# Substitutions in a nanobody against a bacterial transporter

The target is a bacterial protein described as a transporter, and the chain used here may represent just one domain of it. The site is made up mostly of β-strands and loops, where hydrophobic side chains lie among charged ones. The binder is a 122-residue nanobody that meets this surface with all three complementarity-determining regions (CDRs).

Target sequence: MRRSLMGLTLAAAMFTGAAALAADGGTVSIGAQPSYFEGDYGTGNTVKMTYVPVFLKYAIDDATFKITVPYIAVRSSGVLVSGGTVIGTSSGHGSHSGLGDIWLEGKYKLHTADGVIPNLVPYAKVKLPTASKSEGLGTGKADYELGSGFEWAVDKTVFPFAKAGYRFVGKPSNRNLRNVLTYEAGSTFVVAPENYLTLMYSGHQAIQRGFSSASDVLAAWDFNVAEGVGLQFYGDKGLSHGSPDYGLGLGATVKF

Starting nanobody: QVQLQESGGGLVQAGGSLRLSCAKSGRKAGIYVMGWFRQAPGKEREFVAAINWEFDFTNYADSVKGRFTILRDKGMNTAYLQMNSLEPEDTAVYYCAADENYFRLTGNYDFWGQGTQVTVSS

Folding the sequences together gives this model.
Amino acid sequence: MRRSLMGLTLAAAMFTGAAALAADGGTVSIGAQPSYFEGDYGTGNTVKMTYVPVFLKYAIDDATFKITVPYIAVRSSGVLVSGGTVIGTSSGHGSHSGLGDIWLEGKYKLHTADGVIPNLVPYAKVKLPTASKSEGLGTGKADYELGSGFEWAVDKTVFPFAKAGYRFVGKPSNRNLRNVLTYEAGSTFVVAPENYLTLMYSGHQAIQRGFSSASDVLAAWDFNVAEGVGLQFYGDKGLSHGSPDYGLGLGATVKF
Amino acid sequence: QVQLQESGGGLVQAGGSLRLSCAKSGRKAGIYVMGWFRQAPGKEREFVAAINWEFDFTNYADSVKGRFTILRDKGMNTAYLQMNSLEPEDTAVYYCAADENYFRLTGNYDFWGQGTQVTVSS
């Protein structure tokens, strides 16, 4: 994901699995990205969310696979959560925390770059319905997304990118959800050795009919503090009622 | 796993030229930058040159600009460092390195070769 250049100190089970995968000739990364988001989403009530994804990434040849196992805490009522984000409104109550929806992702780089033509990076994502529906942490349904990333370079320090996809949203009978386009665009800037600044827009169409689309601007600073160890700080500013008013995050990744 | 093997080092007189080669083996993809670093005795390893494998951009340390040229041959899976107008100060072990982050310019690369000695006599 766009926040992928990070290292973190370990979960023992993931560390054992990482060593086995690295022995197969691929590159393995483990990381976490604790984040906080706050916003009212047009409801007049403040919603606070803590999202702590732990991820394992495996890259081999032109393919990358990623699993994300998140912890999520949502404080407030009146919103519907799926996949670690607010996607609509709900009549739910209270504050809840627990396992969020697990994400699986696979992508493949097609080395198509030529002049103004970008590299194409088709991808697929799956949201597993592992978050508690009764506690309002998820919808109880799986989502599937297909799309492509686009990667450019202007020069050795400016690397624009974009991503467009379509999410097939799982639809509980008591919700008014729809399938949506997802999109992002931005650029990564090499501002100094081992230091990268990313500025990007990210959004998707409203998943719950009658709710707002999501639109965010994000800024991230990635710093490689040691061989195979990266840190990230990022900020998020929502531009629509479908997004938080703001968010902040820290990240760490260890590459084996 | 990517593996890197340097060759082409040796002894050369000041003002001479030498071409280093770095053969990449293992997985074909997932490596987007290749570079050269050098380490003289008692000194820290320093960046020399890099080439973005995908977009063909180059970057050079100031001390070698105009004298060294980095090249790649995708068909041979090999990067080269053409070193011209060599000076005694260029004497070092030269390491080939590769990285999977195509933004990489200098700093810590993911994969390293064993090194090849270049000695420039006066």

Residues are numbered sequentially along each chain, not by an antibody scheme. Every structure and outcome here comes from prediction, and none has been measured. Each round makes one or more substitutions in the template, the best nanobody so far, and compares the variant against it.

## Round 1: Arg27Gln

Arg27Gln, in CDR1, is predicted to be damaging. In the template the arginine lies against target Ile60 and Asp61 and forms a salt bridge with the aspartate. The variant cannot be placed reliably on the target, so its contacts are unknown. Glutamine is shorter and neutral, which makes loss of the charge pair a likely cause.

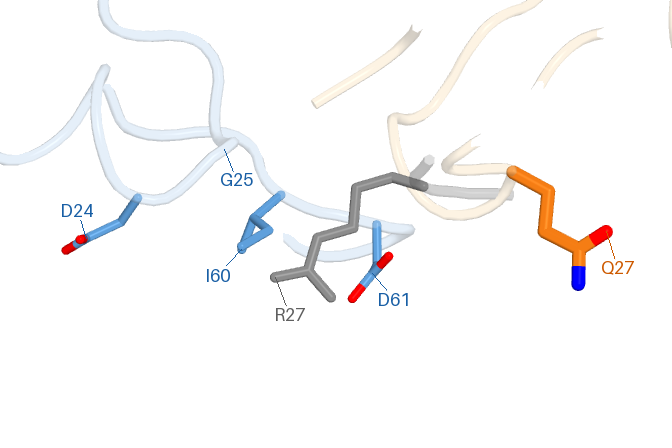
Arg27Gln overlaid on the template's pose near target Ile60 and Asp61, with the old side chain gray, the new one orange and target residues blue. In every panel, a dashed line is a polar contact in that particular model; the description keeps to bonds found in a majority of the models.

## Round 2: Arg27Gly/Tyr102Phe

The pair Arg27Gly/Tyr102Phe is far inferior by the score, and again no dependable pose emerges. Glycine removes the side chain that reaches target Asp61. In CDR3, phenylalanine keeps the ring that rests on target Glu151 and Phe159 but drops its hydroxyl. Round 1 casts suspicion on the missing arginine, although the two effects cannot be separated.

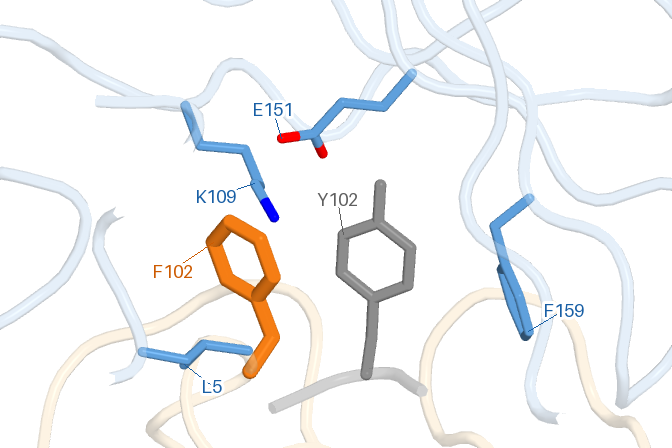
Tyr102Phe superimposed on the template's pose, with target Lys109, Glu151 and Phe159.

## Round 3: Asn108Glu

In CDR3, Asn108Glu is predicted to be damaging. The template's asparagine touches target Glu227, and its backbone hydrogen-bonds to target Glu194. Another carboxylate near these two could well be repelled, but with the variant's placement uncertain, this remains an inference.

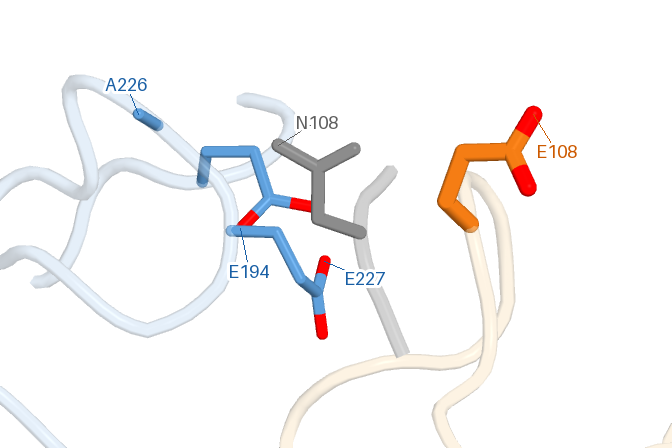
Asn108Glu beside target Glu194, Ala226 and Glu227.

## Round 4: Phe55Arg/Arg104Tyr

Together, Phe55Arg/Arg104Tyr are predicted to be severely damaging. The template's Phe55, in CDR2, covers a largely nonpolar patch of target Ala113, Trp152 and Ala153, while its Arg104, in CDR3, pairs with target Glu194. The variant puts a charge at the first position and removes one from the second. Either could explain why no convincing complex is found.

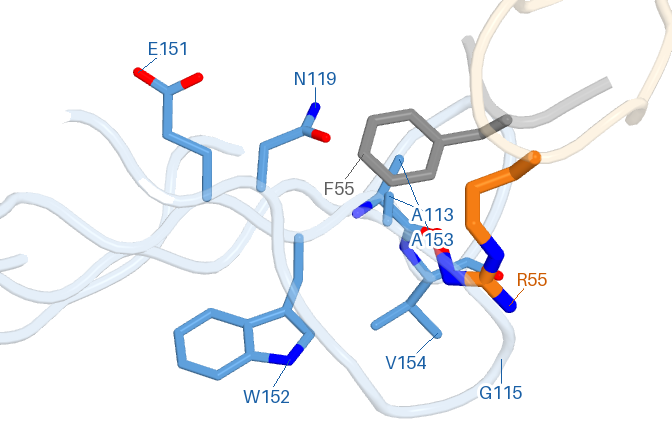
Phe55Arg near target Ala113, Glu151, Trp152 and Ala153.

## Round 5: Asn108Ser

Asn108Ser is inferior by the score and also leaves the pose unresolved. Serine is neutral, so repulsion cannot be the whole story at this position. The shorter side chain may lose the contact with target Glu227, or shift the backbone that bonds to target Glu194. The starting nanobody remains the template.

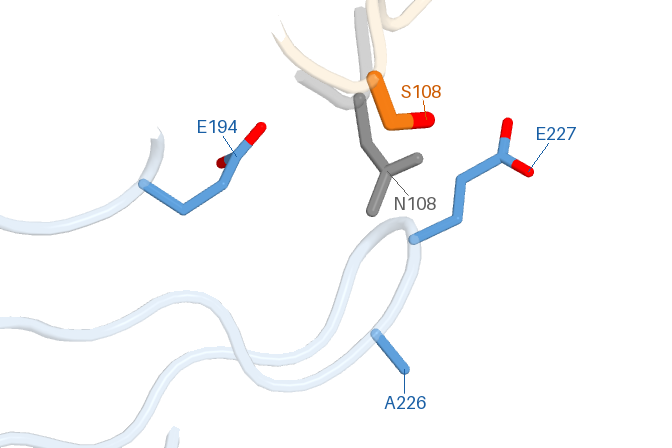
Asn108Ser with target Glu194, Ala226 and Glu227.

## Round 6: Glu54Asp/Leu105Gln

Glu54Asp/Leu105Gln is predicted to be advantageous and becomes the template. In CDR2, Glu54 hydrogen-bonds to target His111 and only leans on target Asn119. Aspartate, a methylene shorter, hydrogen-bonds to both and adds a salt bridge to target Lys109. In CDR3, Leu105 lies against target Lys156 and Val190, and glutamine trades that packing for a hydrogen bond to the Lys156 backbone. Both positions gain polar interactions, so neither can take the credit alone.

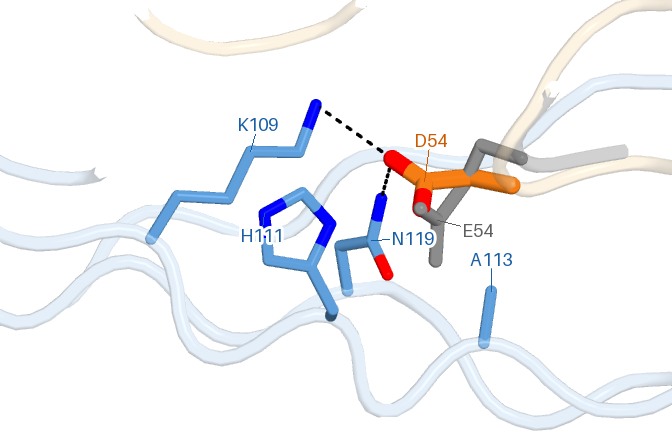
Glu54Asp among target Lys109, His111, Ala113 and Asn119.

## Round 7: Lys28Thr

The CDR1 substitution Lys28Thr is predicted to be tolerated, with essentially no change, and is not kept. The lysine only grazes target Ile60 and Asp61, and threonine makes no lasting contact. Nearby, the nanobody's Ala29 settles against target Asp61 and the backbone of its Gly30 bonds to target Asp62, without net benefit.

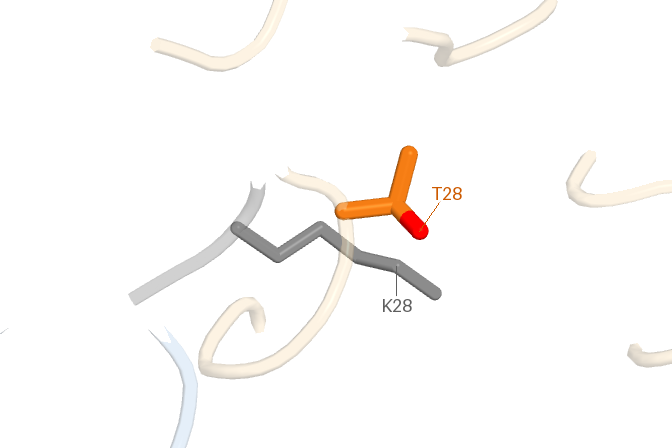
Lys28Thr, with the earlier nanobody overlaid on the new pose and no target residue close enough to draw.

## Round 8: Phe57Ile

Phe57Ile, in CDR2, is superior by the score and is carried forward. The phenylalanine spreads along the target loop from Ala153 to Lys156 and reaches target Phe159. Isoleucine keeps Ala153, Asp155 and Lys156 but gives up Val154 and Phe159. The contacts alone do not explain the gain; perhaps a compact branched side chain sits more comfortably against this loop.

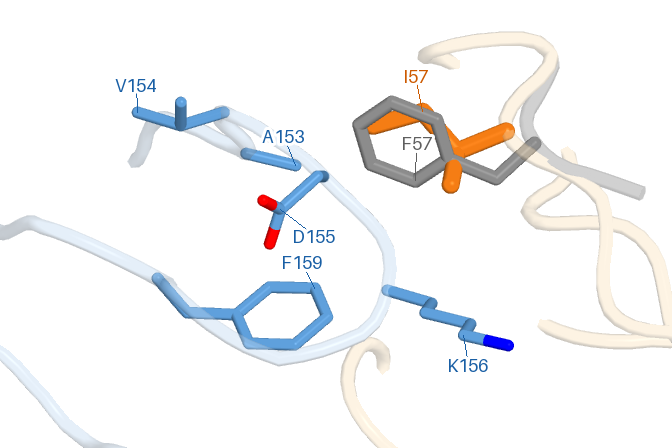
Phe57Ile against target residues Ala153 to Lys156 and Phe159.

## Round 9: Phe55Val

Phe55Val is predicted to be damaging. Where the ring covers target Ala113, Trp152 and Ala153, valine just brushes the alanines. The nanobody's Asp54 also loses its packing on target Asn119, and its Tyr102 no longer rests on target Glu151. Asp54 picks up the salt bridge to target Lys109, which comes and goes between models, and nanobody Asn101 bonds to target Tyr196, but these evidently do not compensate. Valine is hydrophobic yet seems too small for the patch.

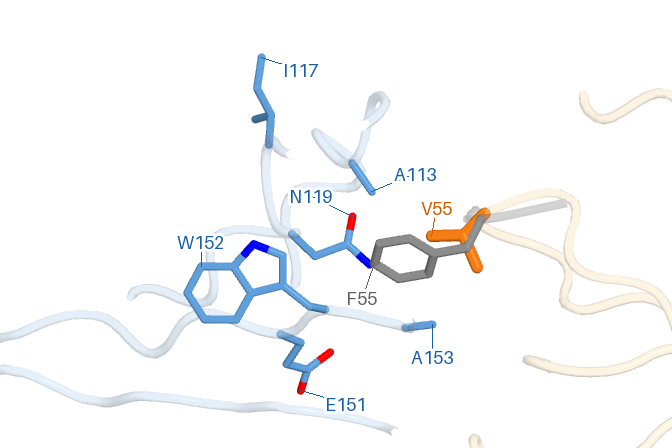
Phe55Val facing target Ala113, Trp152 and Ala153.

## Round 10: Tyr102Trp

Tyr102Trp is level with the template by the score and is not adopted. The indole retains the tyrosine's contacts with target Glu151 and Phe159 and extends to target Trp152. There is room for a larger ring, but the extra surface brings no evident advantage.

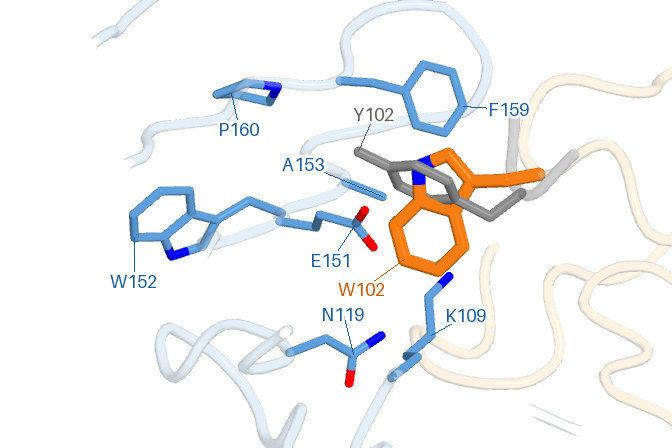
Tyr102Trp next to target Glu151, Trp152 and Phe159.

## Round 11: Phe55Asp/Phe111Arg

Combining Phe55Asp/Phe111Arg gives a variant that is far inferior by the score, with no trustworthy pose. Aspartate replaces the ring on the target's Ala113, Trp152 and Ala153 patch with a small charged group, plausibly a poor match. Nanobody Phe111, in CDR3, hardly reaches target Thr27, although an arginine there might disturb the loop itself. The pair does not isolate either effect.

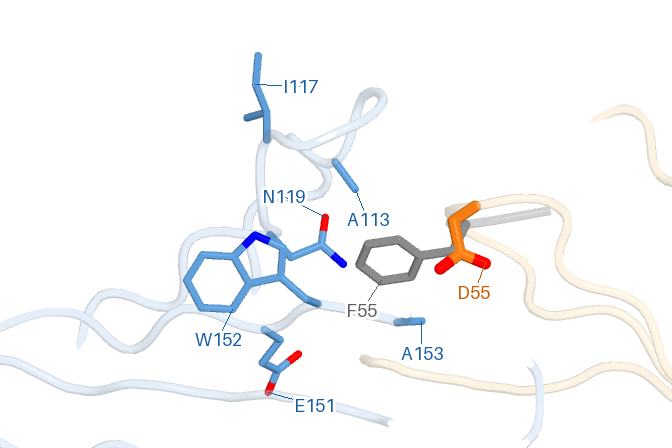
Phe55Asp laid over the template's pose, near target Ala113, Glu151, Trp152 and Ala153.

## Round 12: Tyr102Val

Tyr102Val is predicted to be advantageous and joins the template. Valine leaves target Glu151 and only skims target Phe159, so the gains appear among its neighbors. Nanobody Phe55 now reaches target Glu151, Asn101 hydrogen-bonds to target Tyr196, and Phe103 adds a contact with target Val190. Removing the ring may let these residues seat more closely, which would also fit the lack of benefit from tryptophan.

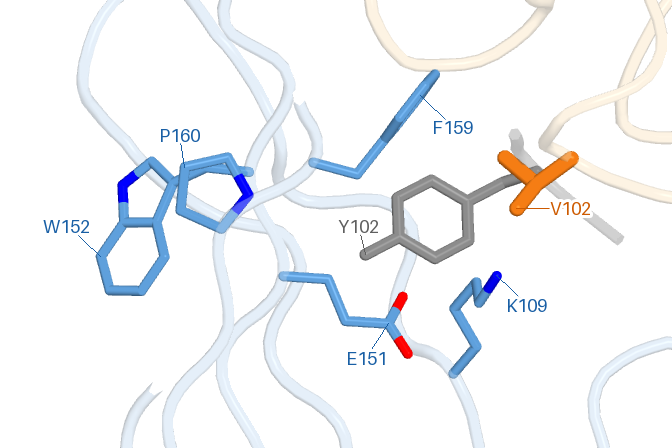
Tyr102Val near target Glu151, Trp152 and Phe159.

## Round 13: Lys28Thr/Tyr32Asn

The CDR1 pair Lys28Thr/Tyr32Asn is superior by the score, and both substitutions are kept. Tyr32 merely rests on target Lys109, whereas the asparagine hydrogen-bonds to it. Thr28 gives up the lysine's contact with target Asp61, while nanobody Arg27 regains its salt bridge to that residue and Ala29 closes against it. In CDR3, Gln105 gains packing on target Lys156 and Glu100 loses packing on target Thr27. Lys28Thr alone was neutral in an earlier template, which points toward Asn32, though the two may cooperate.

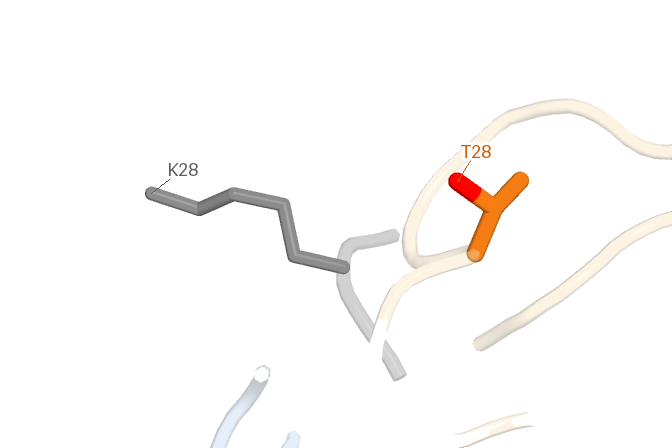
Lys28Thr, with the previous nanobody superimposed on the new pose and no target residue near enough to show.

## Round 14: Asn108Lys

Asn108Lys is predicted to be tolerated, with no real gain, and the template stands. By now the asparagine makes only marginal contact with target Glu194. Lysine lies against target Glu227 and forms a salt bridge with it, but nanobody Gln105 loses its packing on target Lys156. The changes may cancel, or the new charge pair may be worth little. A positive charge seems compatible with this acidic corner, though glutamate and serine were tested in a different template.

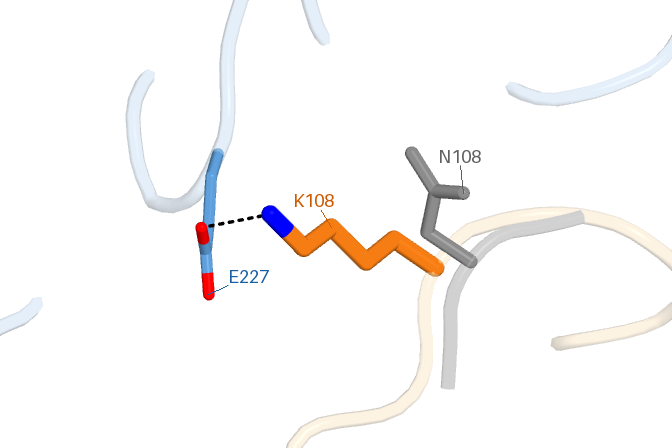
Asn108Lys beside target Glu227.

## Round 15: Asp54Asn/Phe55Tyr

Though chemically conservative, Asp54Asn/Phe55Tyr is predicted to be damaging. Asparagine keeps the hydrogen bonds to target His111 and Asn119. Tyrosine still covers target Ala113, Trp152 and Ala153, and exchanges packing on target Glu151 for hydrogen bonds to its backbone and to Asn119. These contacts offer no obvious reason for the decline. Losing the negative charge near target Lys109 or partly burying a hydroxyl could each be responsible.

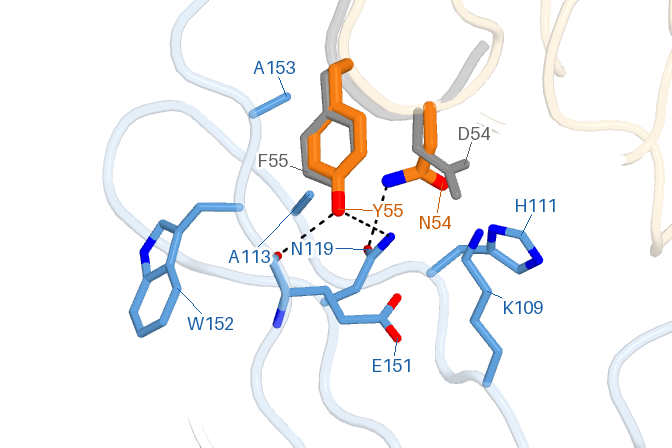
Asp54Asn/Phe55Tyr with target Lys109, His111, Asn119, Glu151 and Trp152.

## The resulting nanobody

The best design is the template from round 13, carrying Lys28Thr/Tyr32Asn/Glu54Asp/Phe57Ile/Tyr102Val/Leu105Gln. It is far superior to the start by the score, and its interface is predicted with confidence.

Final nanobody: QVQLQESGGGLVQAGGSLRLSCAKSGRTAGINVMGWFRQAPGKEREFVAAINWDFDITNYADSVKGRFTILRDKGMNTAYLQMNSLEPEDTAVYYCAADENVFRQTGNYDFWGQGTQVTVSS

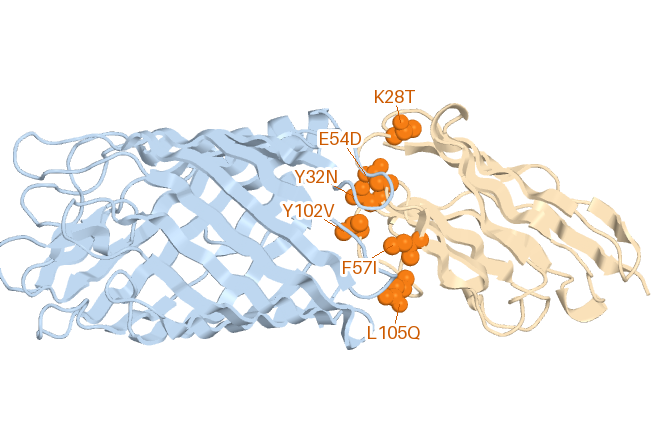
The final complex, with the target pale blue, the nanobody pale orange and the side chains that differ from the start as orange spheres.

## What the predictions favor

The predictions favor an interface built around two nanobody phenylalanines. Phe55 covers target Ala113, Glu151, Trp152 and Ala153, and every variant that replaces it fares worse, although only valine was tested alone. Phe103, never varied, lies against target Met1, Phe159, Thr188, Val190 and Tyr196. Near these rings, smaller branched side chains are preferred: isoleucine at 57 and valine at 102.

Around them, the target is best met with complementary charges. Nanobody Arg27 pairs with target Asp61, Arg104 with target Glu194, and Asp110 with target Lys255. The case is strongest for Arg27, since Arg104 was changed only in a pair and Asp110 not at all.

The favored design also supplies well-placed hydrogen-bonding side chains: Asn32 for target Lys109, Asp54 for target His111 and Asn119, and Gln105 for the backbone of target Lys156. The unchanged Asn59, Glu100 and Asn101 bond to target Lys156, Thr27 and Tyr196, respectively.

On this evidence, avoid removing the arginine at 27, shrinking or charging position 55, and placing glutamate or serine at 108, where asparagine or lysine serves. Added contacts are not enough in themselves, as neither a larger ring at 102 nor a new salt bridge at 108 improves the predicted binding.